# Designing a minibinder against an Actinomycetes DUF4232 domain-containing protein

Target sequence: MRTLPIAVTALAATLTLTLTACGGDDDGSGGDKKTGGEKKTSSSTACPADKLSQEVVASEAPAAGDTGTVSVTLTNGSGADCTLKGFPTVELNAGTTSWAVAPEKSAEPEKLTVKQDETAGFTITYVRGPAGDAEKGAAATTVKCELPGADGELSFAWKYGEVALKSASKPDASVTPLQRTGD

Starting binder: GDEYDVEIYRRRYGYDDYYQYVVDIYNPRRREYREYTFYGREYEFYYYLYRRGPRYRDYLELFLR

Folding the sequences together gives this model.
């Protein structure tokens, strides 16, 4: 298989496969969350973070001083309409150190009602900082995002290099408000 | 074609057979990272990836065995 154009590095954190019943690929039907007949809260319910599948697409800034982008798309898989609103509260983290990413000032946030399988998202834009210089570059390893009006938070690994620091607590980065996205 | 680095892993999330699944894809030519995070049972994850297109079926085969 190694001759394919895809190079694969597999890392299993736990038992990866034995839970899969060999005959039970897909039940066929069985209600893909088919809560159409019955549903808990319909609209106005905050989106549960662990029912939002996430896709993070990042264009890594190649060198210190360059700009990179990290776009997060969230898909509502909760089985019911849910709401999102405002700017995400974005925090870059390294151990016990954290840096808050400022909201981009040019946009007005809206309340979004996100139907089942619809998407919303936001983009982080950052300037890459120098490696090996903690005063000028934040060596973040994770990102935590709180979604106003949603239940819970989401997180992902930060693999996109150091983020330049304007000051000890201010990364050279910004985040857009939550917006409905197309797919 | 293009060469991509792909990692798939999971960890328990809550009780029973509910997991957090993460699929990491890196395109070194474009310096582009793509990461999917999905919460659910194993069969729901397979269905989630299967629906994303044919190349994700190849990723599933690597993950399974």
């Amino acid at each position: 298989m190694r001759t394919l154009p895809i190079a694969v590095t597999a890392l299993a954190a736990t038992l990866t496969l034995t839970l899969t019943a060999c005959g039970g690929d897909d039940d066929g039907s069985g209600g893909d969350k088919k809560t159409g007949g019955e549903k808990k809260t319909s609209s106005s319910t905050a989106c549960p973070a662990d029912k939002l599948s996430q896709e993070v697409v990042a264009s890594e800034a190649p060198a210190a001083g360059d700009t990179g982008t990290v776009s997060v798309t969230l898909t509502n898989g909760s089985g019911a309409d849910c709401t999102l609103k405002g700017f995400p509260t974005v925090e870059l983290n390294a151990g016990t150190t954290s840096w808050a990413v400022a909201p981009e000032k040019s946009a007005e946030p809206e309340k979004l009602t996100v139907k089942q399988d619809e998407t919303a998202g936001f983009t982080i834009t950052y300037v890459r900082g120098p490696a090996g210089d903690a005063e000028k570059g934040a060596a973040a390893t994770t990102v935590k995002c709180e979604l106003p009006g949603a239940d819970g938070e989401l997180s992902f690994a930060w693999k996109y290099g150091e983020v330049a620091l304007k000051s000890a607590s201010k990364p050279d980065a910004s985040v857009t408000p939550l917006q409905r996205t197309g797919d | 074609g293009d060469e991509y680095d792909v990692e798939i892993y999971r960890r328990r999330y809550g009780y029973d057979d509910y997991y957090q699944y993460v699929v990491d894809i890196y395109n070194p030519r474009r310096r582009e990272y793509r990461e999917y995070t999905f919460y659910g049972r194993e069969y729901e994850f397979y269905y989630y990836l299967y629906r994303r297109g044919p190349r994700y079926r190849d990723y599933l085969e690597l993950f399974l065995r």

Every structure here is modelled, and every gain, loss or lack of change is a computed estimate rather than a measurement.

## The binder's second helix, tail and third strand

Trial 1 combines L62G and R65Q, and the variant is predicted to bind more weakly. Binder Leu62, in the second helix, rests against target Val8, while terminal Arg65 has no lasting contact. The variant cannot be docked reliably. Glycine may cost both a hydrophobic contact and helix stability, but neither substitution is isolated.

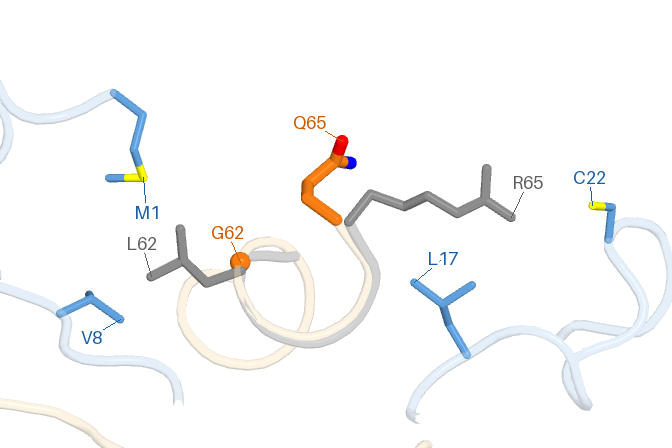
L62G and R65Q on the earlier pose near target Val8 and Leu17, with old side chains gray, new ones orange and target residues blue. Dashes in these pictures mark polar contacts in a single prediction; the text goes by what most predictions agree on, which may be fewer bonds.

Trial 2, Y33D, is also predicted to bind more weakly. In the third strand, binder Tyr33 pairs its backbone with target Ala58 and lays its ring against Glu60, Lys159 and Tyr160. With aspartate the placement becomes uncertain, plausibly because a short acid covers little surface and repels Glu60.

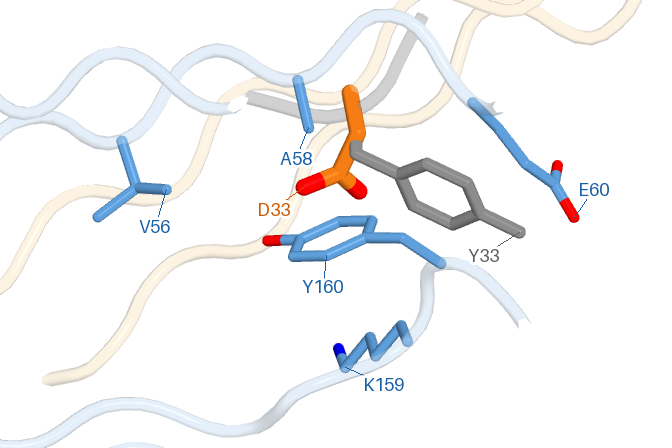
Y33D on the earlier pose, with target Ala58, Glu60, Lys159 and Tyr160.

With E7K and R34A in trial 3, predicted binding weakens. First-strand Glu7 only grazes target Thr9, whereas third-strand Arg34 forms a salt bridge with target Glu55 and leans on Val57. No dependable complex emerges. Alanine cannot supply that charge pair, though E7K may also contribute.

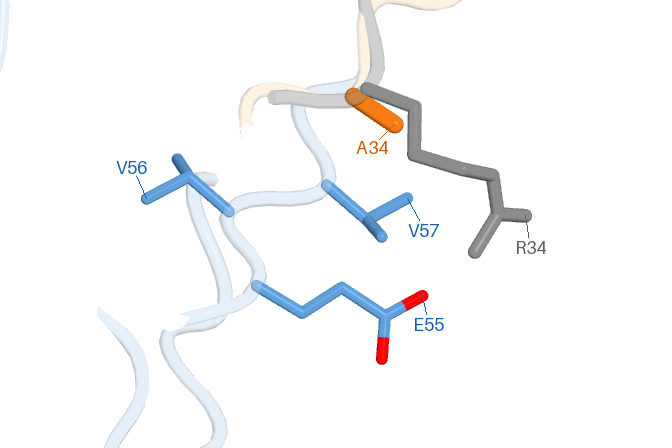
R34A on the earlier pose, beside target Glu55 and Val57.

Trial 4 makes R65V alone, giving weaker predicted binding and an uncertain placement. The binder's terminal arginine has no stable partner to lose, so the contacts leave this unexplained.

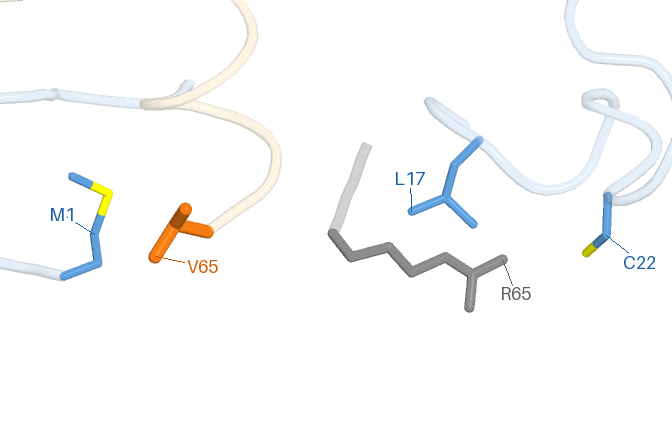
R65V on the earlier pose, near target Met1, Leu17 and Cys22.

Trial 5 pairs R34P with E44L and is predicted to bind far more weakly, with no reliable docking. First-helix Glu44 has no lasting target contact. Proline removes the bridge from binder Arg34 to target Glu55 and may also distort the pairing strand, although its share of the loss is untested.

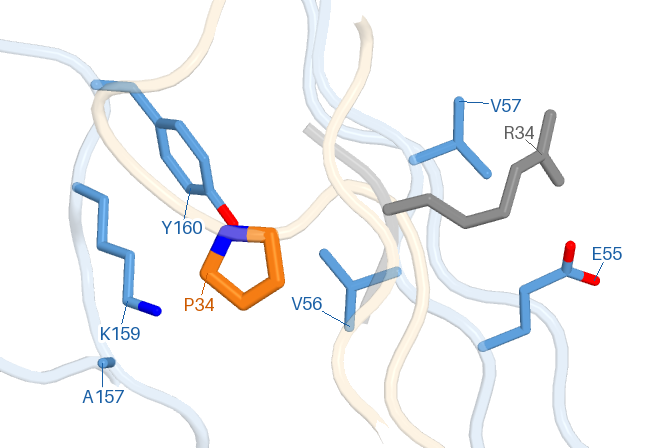
R34P on the earlier pose, with target Glu55, Val56 and Val57.

In trial 6, E35H and T37S give a binder predicted to bind more tightly. Both third-strand positions keep their backbone hydrogen bonds, to target Val56 and Gln54 respectively. His35 adds contact with Val56 and Phe156, while Ser37 still touches Gln54 but lacks threonine's additional hydrogen bond. As the binder resettles, its Tyr13 gains a hydrogen bond to target Asp50 and its Leu62 leaves Val8. This becomes the running best.

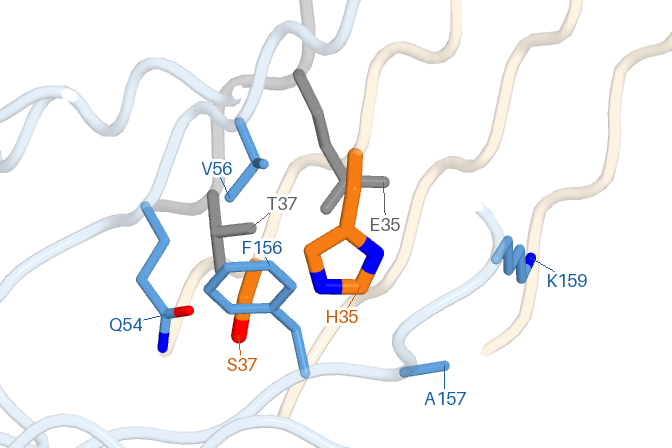
E35H and T37S, with target Gln54, Val56 and Phe156.

Trial 7, E61L, leaves predicted binding about the same and is not kept. The binder moves somewhat, but neither side chain at this second-helix position engages the target consistently.

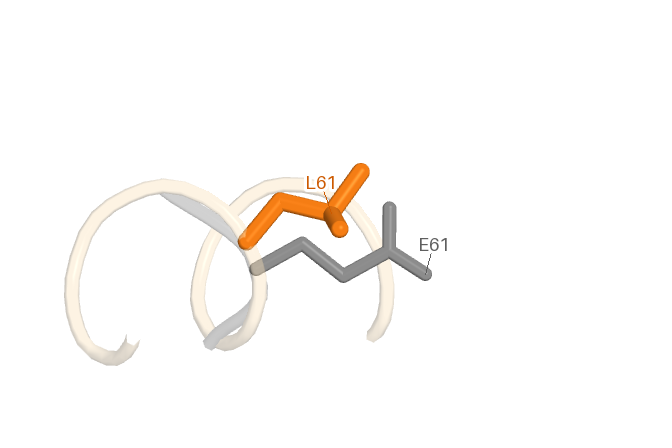
E61L with the old binder laid onto the new pose and no target residue close enough to draw.

## Along the strand pairing

Trial 8 introduces Y33H and Y36W, and the design is predicted to bind far more weakly. In the running best, binder Tyr33 adds a hydrogen bond to the target Lys159 backbone, and Tyr36 lies against target Glu55 and hydrogen-bonds to it. The variant has no trustworthy placement. Histidine's shorter reach or tryptophan's bulk and missing hydroxyl could be responsible.

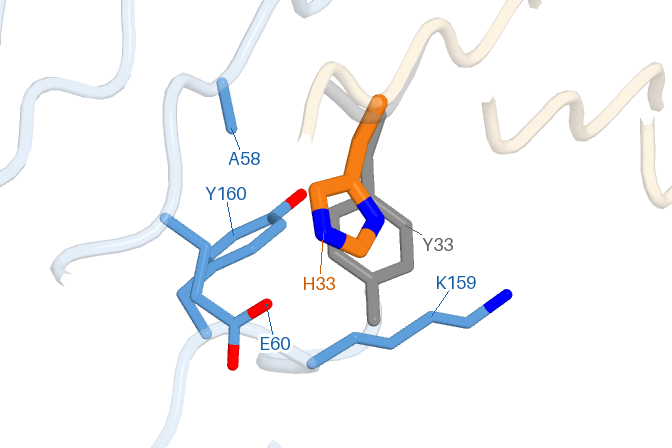
Y33H on the earlier pose, with target Glu60, Lys159 and Tyr160.

Trial 9, R31I with F38L, likewise gives far weaker predicted binding. Binder Arg31 pairs its backbone with target Glu60, forms a salt bridge to it and touches Pro62, despite the like charge of nearby Arg128. Farther along the strand, Phe38 merely brushes target Ser53. Docking becomes unreliable, perhaps through losing the salt bridge, but the substitutions are not separated.

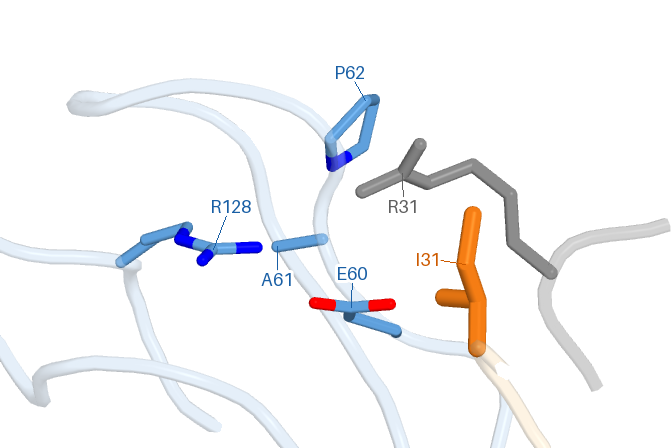
R31I on the earlier pose, with target Glu60, Pro62 and Arg128.

For trial 10, H35W and Y47H, the prediction is far weaker binding. Binder His35 fits against target Val56 and Phe156, while first-helix Tyr47 has no regular partner. The variant finds no convincing position. Tryptophan may be too large here, though an effect of Y47H cannot be excluded.

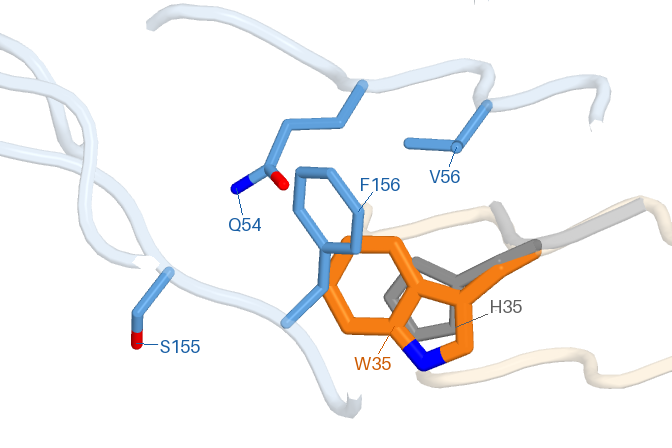
H35W on the earlier pose, beside target Val56 and Phe156.

Trial 11 reverses one substitution with H35E and is predicted to bind more weakly. The backbone bond to target Val56 survives, but the close fit against Val56 and Phe156 goes, as does binder Tyr13's hydrogen bond to Asp50 when the binder moves. With Ser37 unchanged, this isolates a benefit of histidine, whose compact ring probably suits these nonpolar neighbors better than a carboxylate.

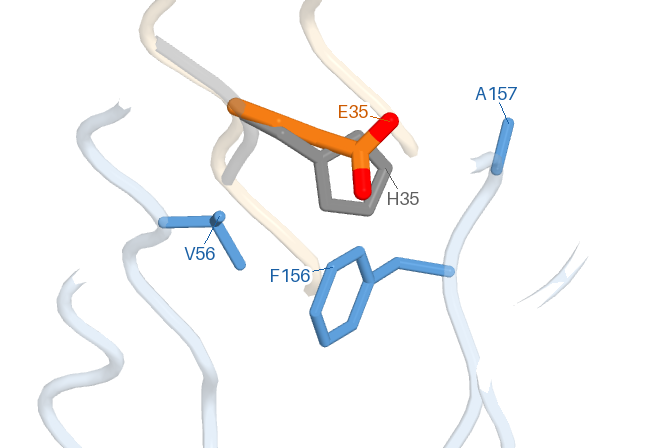
H35E, with target Val56, Phe156 and Ala157.

## The periphery and the site around target Lys159

Trial 12 combines Y47R and R65Q, and the result is predicted to bind more tightly. Neither the first-helix position nor the terminus holds onto the target, before or after. The binder repositions and its Tyr13 loses the hydrogen bond to target Asp50, so the contacts offer no explanation for the gain. Both substitutions enter the running best.

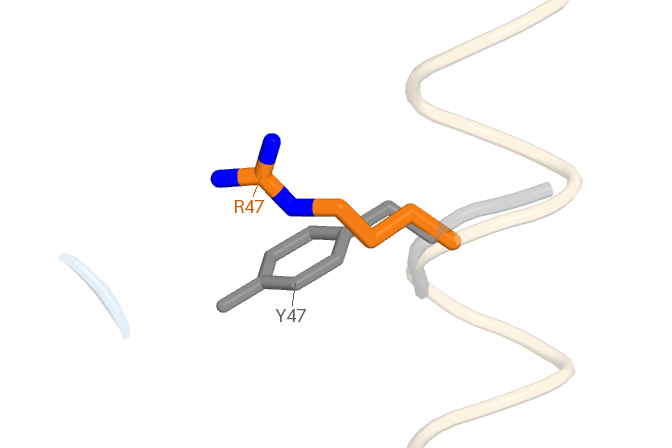
Y47R with the old binder laid onto the new pose and no target residue within drawing range.

With Y33F and D58R, trial 13 is predicted to bind more weakly. Binder Phe33 keeps the backbone bond to target Ala58 and the ring contacts with Glu60, Lys159 and Tyr160. Position 58, in the binder's second helix, stays unengaged. The docking changes, but no lost contact at either position accounts for the decline.

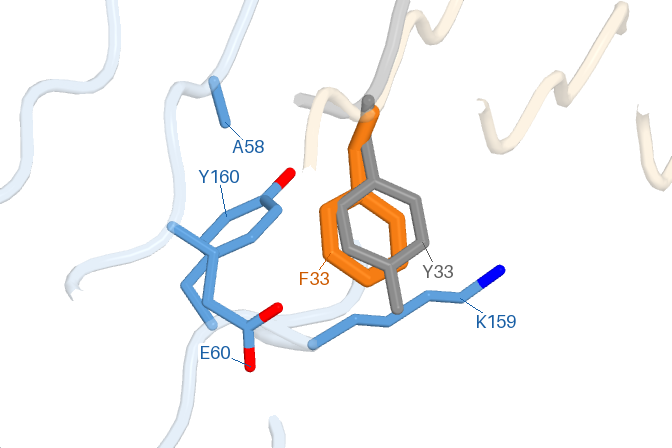
Y33F, with target Ala58, Glu60, Lys159 and Tyr160.

Trial 14 pairs Y13H with Y33F, again weakening predicted binding. The binder adjusts its position, and loop residue 13 loses its faint contact with target Asp50, while Phe33 preserves tyrosine's contacts. Two declines involving Y33F suggest that the hydroxyl helps, but neither isolates it.

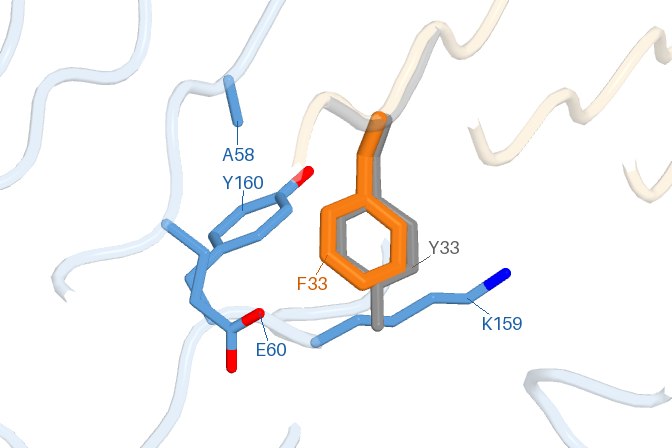
Y33F with the old binder laid onto the new pose, near target Glu60, Lys159 and Tyr160.

In trial 15, G53L is predicted to make the binder bind more tightly. This loop position makes no persistent target contact as either residue, although the binder sits differently. Leucine might restrict a flexible loop, but the contacts do not establish a cause. The variant becomes the running best.

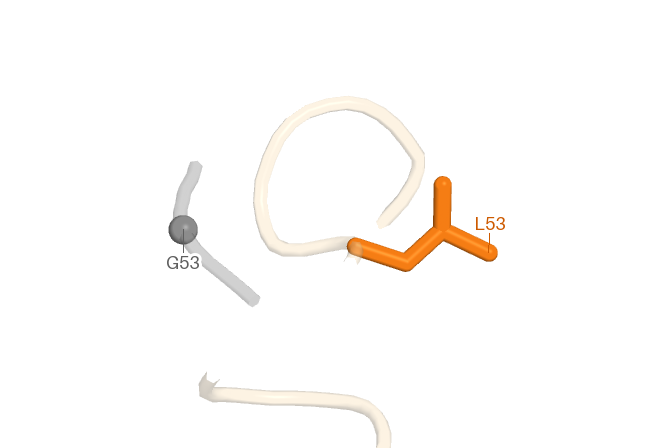
G53L with the old binder laid onto the new pose and no target residue near enough to show.

Trial 16, Y33N, yields weaker predicted binding. In an altered pose, binder Asn33 keeps the backbone bond to target Ala58 and still touches Tyr160. It loses contact with Glu60 and Lys159, including the hydrogen bond to the Lys159 backbone. Strand pairing apparently cannot make up for the missing ring.

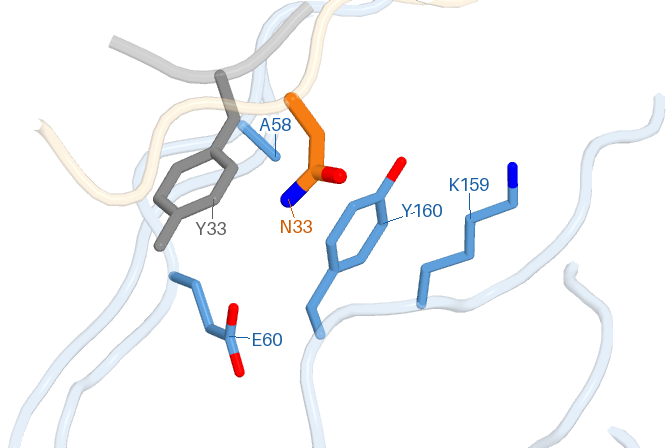
Y33N, with target Ala58, Glu60, Lys159 and Tyr160.

Trial 17 makes Y13F and D24A, and the variant is predicted to bind far more weakly. In the running best, binder Tyr13 touches and hydrogen-bonds to target Asp50, and second-strand Asp24 forms a salt bridge with target Lys159. The substitutions remove the hydroxyl and the charge, and no reliable complex is modelled. Either loss, or both, could matter.

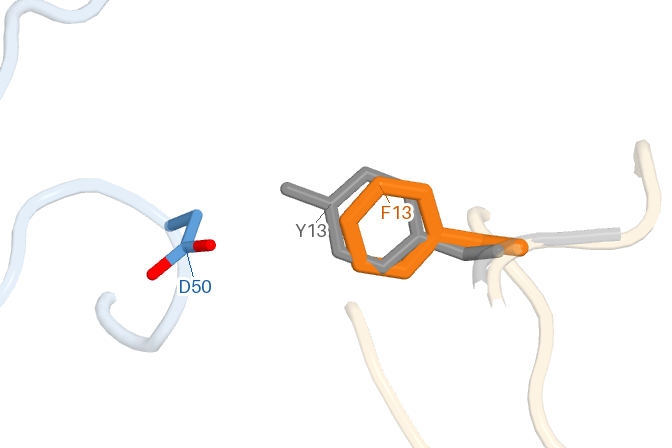
Y13F on the earlier pose, beside target Asp50.

## The interface as a whole

The overall best comes from trial 15 and carries E35H, T37S, Y47R, G53L and R65Q. It is predicted to bind far more tightly than the starting design, with a confidently modelled interface.

Final binder: GDEYDVEIYRRRYGYDDYYQYVVDIYNPRRREYRHYSFYGREYEFYRYLYRRLPRYRDYLELFLQ

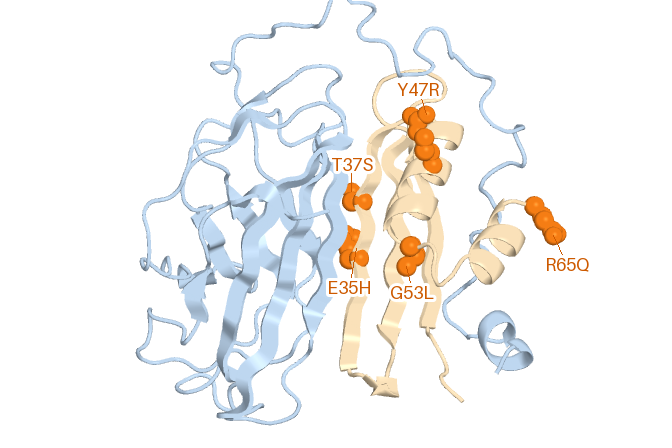
The final complex, with the target pale blue, the binder pale orange and side chains that differ from the start as orange spheres.

The predictions favor a binder strand whose residues 31, 33, 35 and 37 pair through the backbone with target Glu60, Ala58, Val56 and Gln54. The clearest side-chain preferences are tyrosine at 33, covering target Glu60, Lys159 and Tyr160, and histidine at 35, against Val56.

With less certainty, they favor keeping binder Arg31 by target Glu60, Arg34 and Tyr36 on Glu55, Asp24 opposite Lys159, and Tyr13's hydroxyl at Asp50. These were only changed in pairs. In the final model, binder Arg52 also bridges to Glu55 and Tyr48 lies against target Ser53 and Thr75, though neither was varied. Binder Arg47, Leu53 and Gln65 accompany predicted gains without steady contacts of their own.

The predictions argue against short polar residues at 33, glutamate at 35 and valine at 65. From paired substitutions, they also caution against proline in the pairing strand, tryptophan at 35 or 36, and removing the charges and hydroxyls that meet the target's charged residues.